# Recognition of a charged glyoxalase surface by a nanobody

A protein surface rich in charged side chains is already well served by water. A binder must replace the hydrogen bonds it displaces, accommodate acids and bases lying side by side, and make use of whatever nonpolar surface is available. That was the problem posed by this site, a stretch of helix, strand and loop on a glyoxalase from the Terrabacteria group.

Target sequence: MRDAHDAFHLAIPARDLDEAERFYVRGLGAKLARRYDDRITLDFFGDQVVCHLSDRIDPDPRLYPRHFGVSFRERADFDRLLRLVRLRELAVFSPVSTRFEGTAEEHLTVVLRDPSNNLLEFKHYLDPRMMY

Starting nanobody: QVQLVESGGGLVQAGGSLRLSCAASGFTVRRASNYWYRQAPGKEREWVAAIWGSGGTTEYADSVKGRFTISRDNAKNTVYLQMNSLKPEDTAVYYCYVVWGDSYWGQGTQVTVSA

All structures and effects on binding described here were informed guesses from computation, and none was measured. Residues were numbered sequentially along each chain, without an antibody numbering scheme. Every mutation was made in the nanobody, and each variant was built on and compared with the best design so far, the incumbent. The starting nanobody had no reliably modelled binding mode.

## Side chains of the binding loops

After Glu59Lys in CDR2, the predicted interface was less stable. The mutation reversed a charge, but neither version settled into a dependable orientation on the target, so no contact could account for the difference. The starting design remained the incumbent.

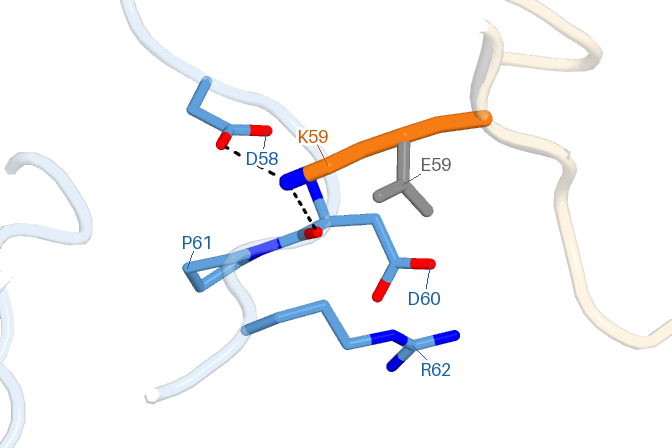
Glu59Lys near target Asp58, Asp60, Pro61 and Arg62, with the old binder laid onto the new pose; in the close-ups, the old side chain is gray, the new one orange and target residues blue. Here and below, any dashes link polar atoms that lie close in one sampled model; a bond that most other predictions lack is treated as absent in the text.

Applied to the same design, Arg31Tyr in CDR1 was predicted to disfavor binding. An aromatic ring replaced a flexible cation, and the placement of the nanobody stayed too uncertain to interpret. Arg31 was retained.

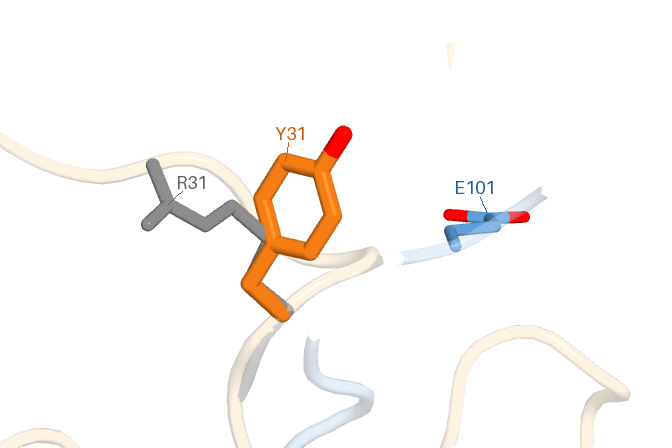
Arg31Tyr near target Glu101, with the old binder laid onto the new pose.

The double mutation Trp52Tyr/Gly101Arg boosted predicted affinity, and a defined complex emerged. In CDR2, Tyr52 lay against the target's helical residues Asp18, Glu21 and Arg22, whose aliphatic stems can support a ring despite their charged tips. In CDR3, Arg101 formed a main-chain hydrogen bond with the backbone of target Arg35 and rested on target Tyr36. This variant could not apportion the gain between the mutations, and both passed into the new incumbent.

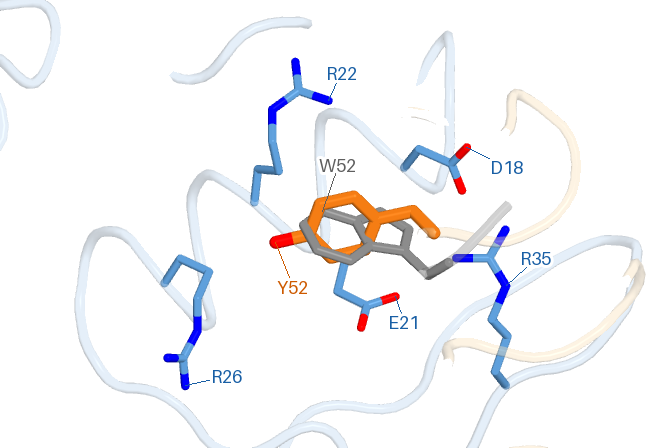
Trp52Tyr with target Asp18, Glu21, Arg22, Arg26 and Arg35.

## CDR2 and the target's aspartates

With Gly55His, the modelled interface became more stable. Gly55 had offered only a backbone hydrogen bond to target Asp18. Histidine preserved that bond, packed against the same aspartate and added a hydrogen bond to target Asp16. An imidazole can donate a hydrogen bond to a carboxylate while presenting a flat face for packing, which probably suited this acidic corner. The mutation was carried forward.

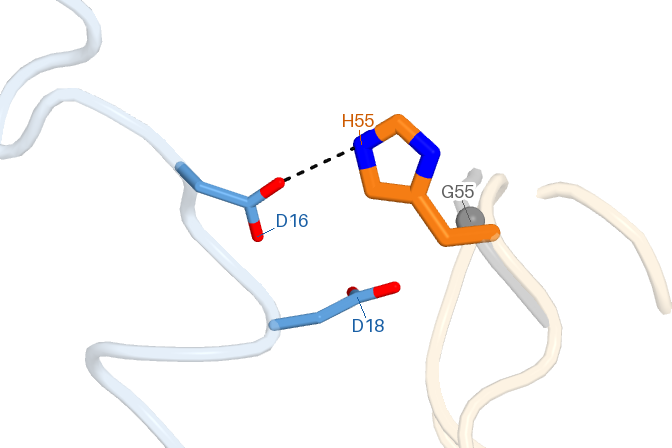
Gly55His with target Asp16 and Asp18.

Trimming that side chain by His55Ala was computed to disfavor binding. Alanine only grazed target Asp18, and both hydrogen bonds were gone. With glycine and alanine each inferior, the benefit appeared to depend on the reach and polarity of the imidazole. His55 stayed.

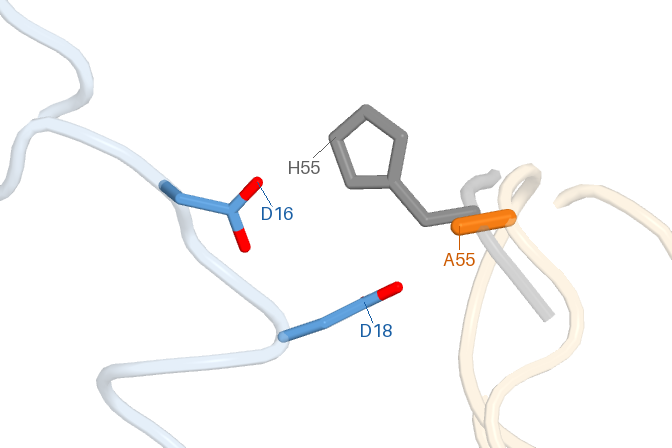
His55Ala with target Asp16 and Asp18.

Tyr35Glu/Gly56Asp severely compromised predicted affinity. The binder's Tyr35, in CDR1, had been hydrogen-bonded to target Glu21, and Gly56 had made glancing contact with target Asp18. The variant had no dependable binding mode and was discarded. Each mutation introduced a carboxylate near an acidic target residue, so repulsion was a reasonable explanation, although either change might have done most of the damage.

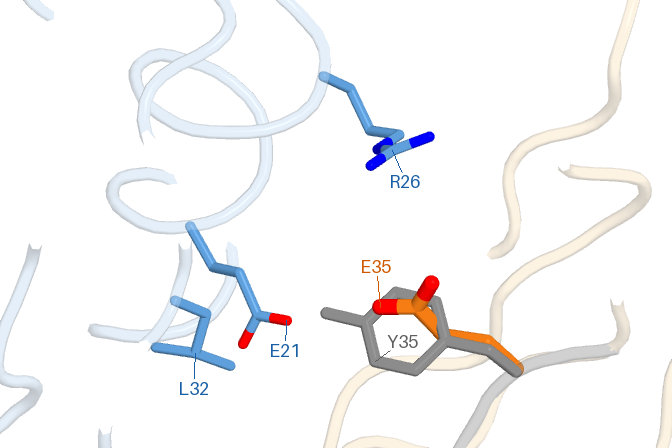
Tyr35Glu with target Glu21, Arg26 and Leu32, the variant laid onto the earlier design's pose.

## The flanks of the interface: CDR3 and CDR1

The modelled interface after Arg101Trp was less stable. Tryptophan reproduced both the backbone hydrogen bond with target Arg35 and the packing on target Tyr36, so the contacts left the loss unexplained. Arginine was kept.

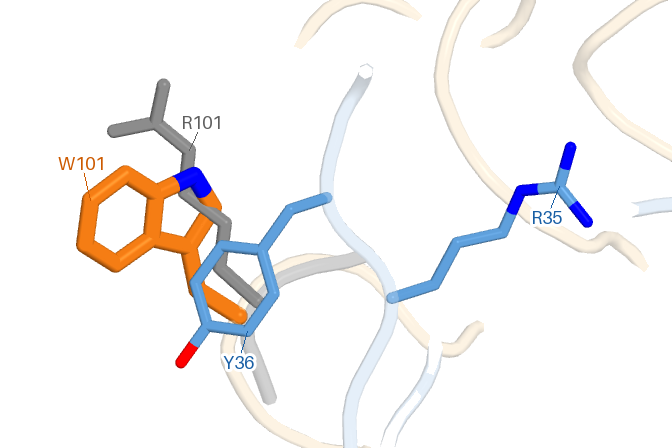
Arg101Trp with target Arg35 and Tyr36.

Introduced into CDR1, Thr28Ser/Asn34Ala was predicted to favor binding strongly. Neither position touched the target consistently, before or after, but new contacts appeared elsewhere. The binder's Arg31 packed on target Asp37, its Tyr35 packed on target Val25, and its Tyr97 hydrogen-bonded to the backbone of target Leu32. The smaller side chains may have let the loop and its neighbors seat more closely, though their separate contributions were unknown. This variant became the incumbent.

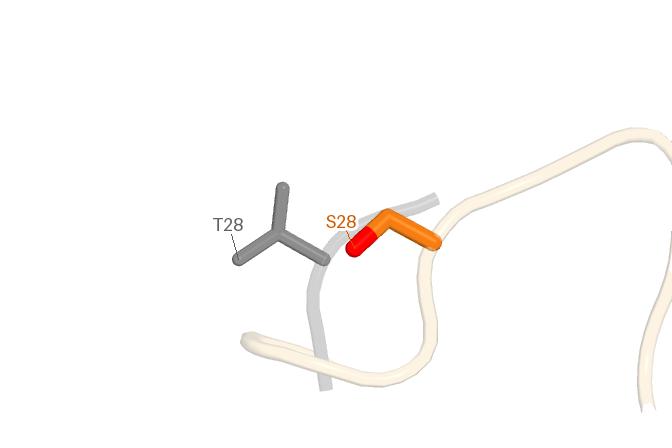
Thr28Ser, with no target residue close enough to be drawn.

## Along the target's helix and strand

Gly56Ala/Glu59Lys sharply reduced predicted affinity. In the incumbent, Glu59 packed against the target's Arg22 and Arg26 and formed a salt bridge with Arg22, while Gly56 just brushed target Asp18. The variant could no longer be placed with confidence and was dropped. Lysine would have confronted two arginines with another positive charge, a likely cause, but the methyl group added at position 56 could also have interfered.

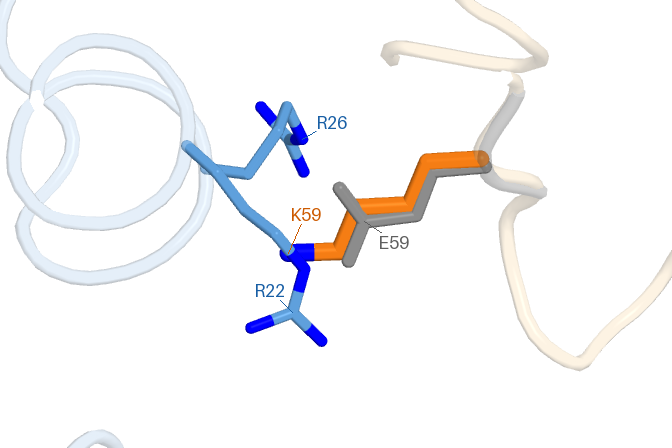
Glu59Lys with target Arg22 and Arg26, the variant laid onto the earlier design's pose.

After Gly53Asn, the predicted interface was far less stable. Gly53 in CDR2 had made a backbone hydrogen bond to target Asp18, whereas the asparagine variant lacked a well-defined complex. Glycine allows close approach and unusual backbone angles, and either property may have been needed here. It was retained.

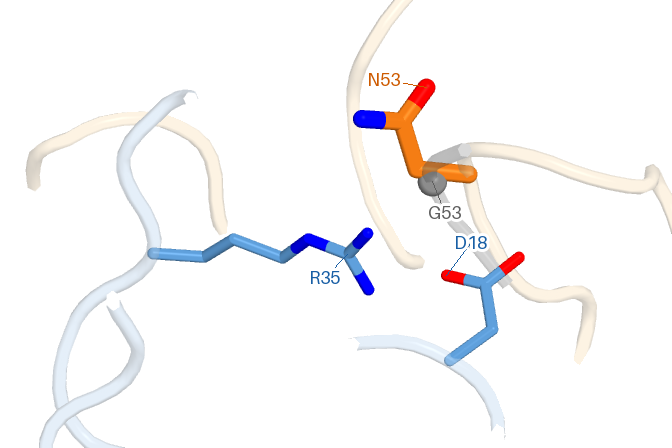
Gly53Asn with target Asp18 and Arg35.

Applied to the incumbent, Tyr97Asn in CDR3 favored binding in the prediction and was adopted. Asparagine gave up the tyrosine's hydrogen bond to the backbone of target Leu32 and made no persistent contact of its own. The binder's Glu59 also ceased to pack on target Arg26. These losses did not explain the improvement, but they suggested that neither contact was essential.

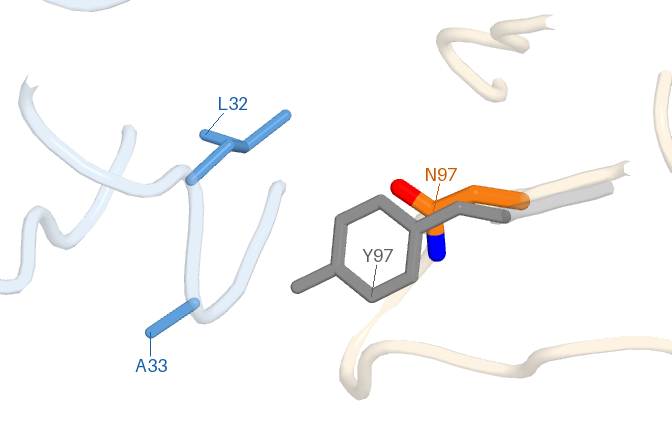
Tyr97Asn with target Leu32 and Ala33.

The Tyr35Gly mutation greatly compromised expected affinity and was rejected. The binder's tyrosine had paired a hydrogen bond to target Glu21 with packing on target Val25, and without it no reliable binding mode remained. A phenol suited these neighbors, offering a hydroxyl to the acid and a ring to the nonpolar valine. Losing it probably also contributed to the earlier result with Tyr35Glu/Gly56Asp.

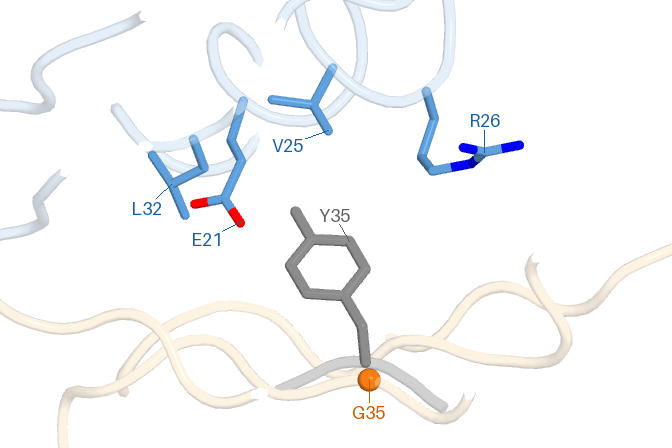
Tyr35Gly with target Glu21, Val25, Arg26 and Leu32, the variant laid onto the earlier design's pose.

## Aromatic packing in CDR3 and CDR2

With Trp100His, the computed interface was less stable. The CDR3 indole had spread across target Arg35, Tyr36 and Asp37. Histidine replaced this packing with a backbone hydrogen bond to Arg35, while the binder's Ser33 and Arg101 both lost their hydrogen bonds to that target residue. The larger ring seemed both to cover the surface and to keep neighboring groups in register, and Trp100 stayed.

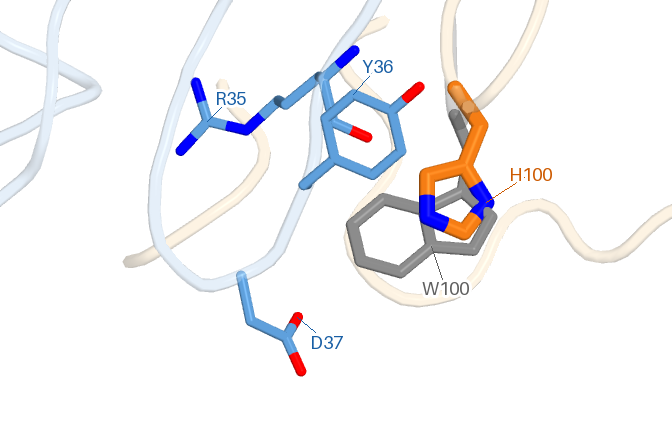
Trp100His with target Arg35, Tyr36 and Asp37.

Made together, Tyr52Trp/Val99Phe were predicted to disfavor binding. Trp52 kept the tyrosine's packing on target Asp18, Glu21 and Arg22, extended it to Arg26 and hydrogen-bonded to Glu21. In CDR3, Val99 had packed on target Leu32 and Arg34, whereas Phe99 lay on Leu32 and Ala33. The binder's Tyr35 also lost its packing on target Val25. The added bulk may have shifted the fit, and the pair was set aside.

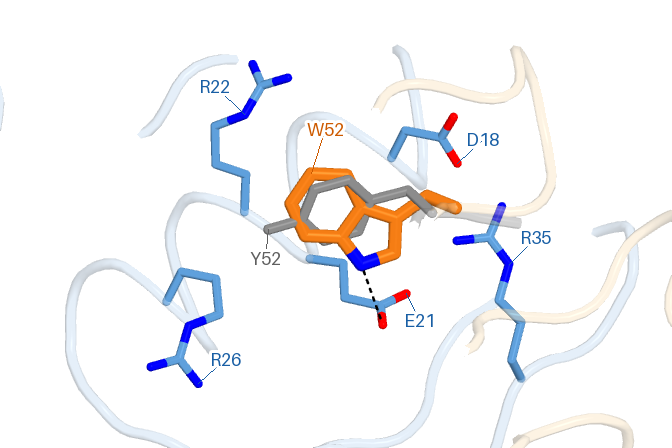
Tyr52Trp, from the double mutant, with target Asp18, Glu21, Arg22, Arg26 and Arg35.

Tyr52Trp alone also compromised predicted affinity and was not kept. The indole again added packing on target Arg26 and a hydrogen bond to target Glu21, so the visible contacts did not account for the decline. This mutation could have sufficed to weaken the double mutant, leaving the effect of Phe99 unresolved.

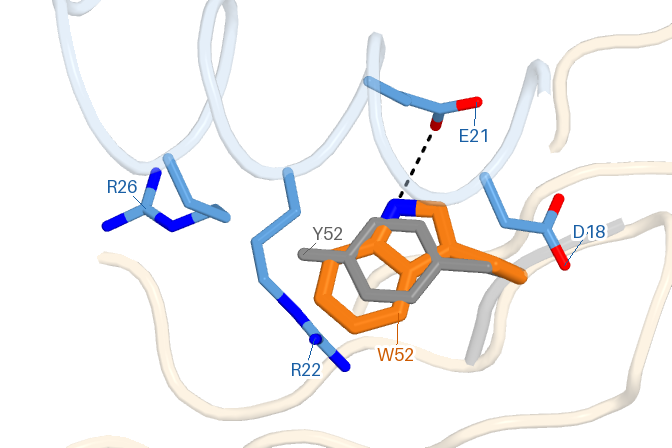
Tyr52Trp alone with target Asp18, Glu21, Arg22 and Arg26.

The predicted interface after Tyr52His was much less stable. Histidine packed on the same three target residues as tyrosine and gained a hydrogen bond to Glu21, but the binder's Ser54 lost a hydrogen bond to target Asp18. Thus a larger and a smaller ring had each bonded to Glu21 and fared worse. Tyrosine, which remained, perhaps had the shape that best supported the surrounding loop.

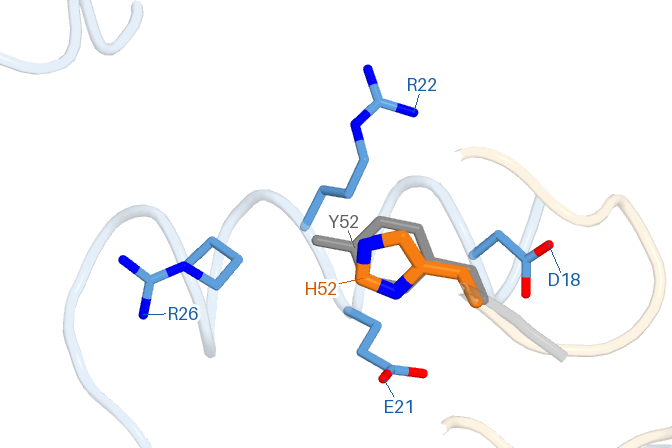
Tyr52His with target Asp18, Glu21, Arg22 and Arg26.

## Serines in CDR3 and CDR2

Applied to the incumbent, Ser103Asp was essentially binding-neutral in the model. Both side chains only skimmed target Leu32 and Ala33, so the new charge in CDR3 presumably stayed in water at little cost or benefit. The incumbent stood.

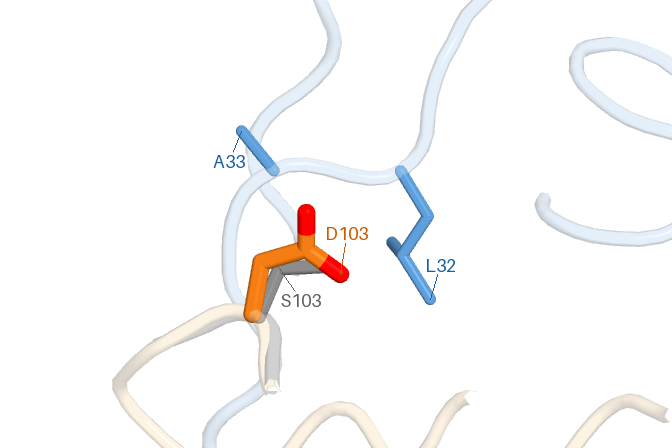
Ser103Asp with target Leu32 and Ala33.

The Ser54Asp mutation left predicted affinity about the same. Serine's side chain had hydrogen-bonded to both Asp18 and Arg35 of the target. Aspartate kept the backbone bond to Asp18 and formed a salt bridge with Arg35, and the binder's Arg31 gained a backbone hydrogen bond to that arginine. However, the new carboxylate also sat close to the like charge of Asp18. Attraction and repulsion may have roughly cancelled, and Ser54 was retained.

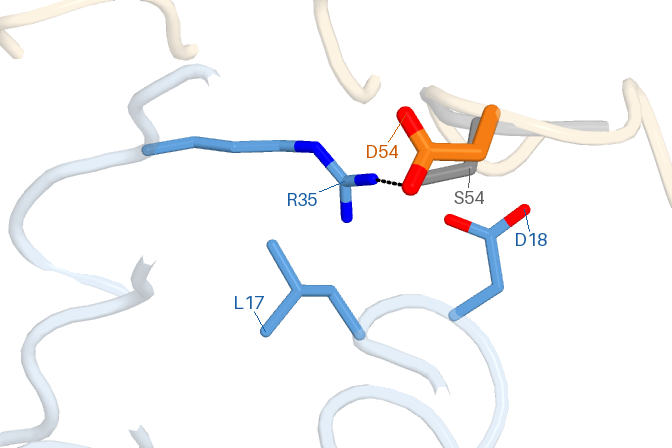
Ser54Asp with target Leu17, Asp18 and Arg35.

## The assembled interface

The best design carried Thr28Ser/Asn34Ala/Trp52Tyr/Gly55His/Tyr97Asn/Gly101Arg. It had a confidently modelled interface and was predicted to bind far better than the starting nanobody.

Its sequence: QVQLVESGGGLVQAGGSLRLSCAASGFSVRRASAYWYRQAPGKEREWVAAIYGSHGTTEYADSVKGRFTISRDNAKNTVYLQMNSLKPEDTAVYYCNVVWRDSYWGQGTQVTVSA

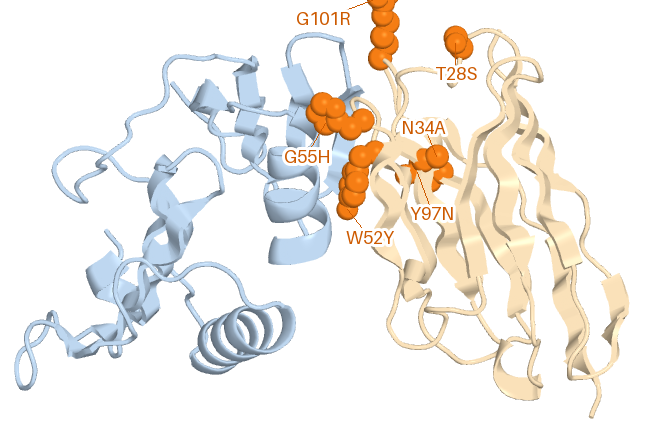
The whole final complex, with the target pale blue, the binder pale orange and the side chains that differ from the start as orange spheres.

At the target's Asp16 and Asp18, the predictions favored a compact CDR2 rich in hydrogen-bond donors: glycine at 53, serine or an equally tolerated aspartate at 54, and histidine at 55. Along the helix they favored binder tyrosines at 35 and 52, the first serving target Glu21 and Val25, the second covering Asp18, Glu21 and Arg22. The binder's Glu59 complemented target Arg22, and its framework Trp47, never varied, packed on target Arg26.

Along the strand and adjoining loop, the preferred binder placed Val99 against target Leu32 and Arg34, the broad ring of Trp100 across Arg35 to Asp37, and Arg101 on Tyr36 with its backbone bonded to that of Arg35. In CDR1, Arg31 formed a salt bridge with target Asp37, and Ser33 hydrogen-bonded to target Glu21 and Arg35. Outside direct contact, the predictions favored Ser28 and Ala34 as a pair, and asparagine at 97.

The changes to avoid, by these predictions, were removing the ring at binder position 35, exchanging tyrosine at 52 for tryptophan or histidine, shrinking 55 or 100, and putting asparagine at 53 or tryptophan at 101. Charges facing like charges without a compensating partner were suspect as well, though the evidence came from double mutants. Extra contacts were an unreliable guide, and the predictions generally favored side chains that preserved their neighbors' hydrogen bonds and packing.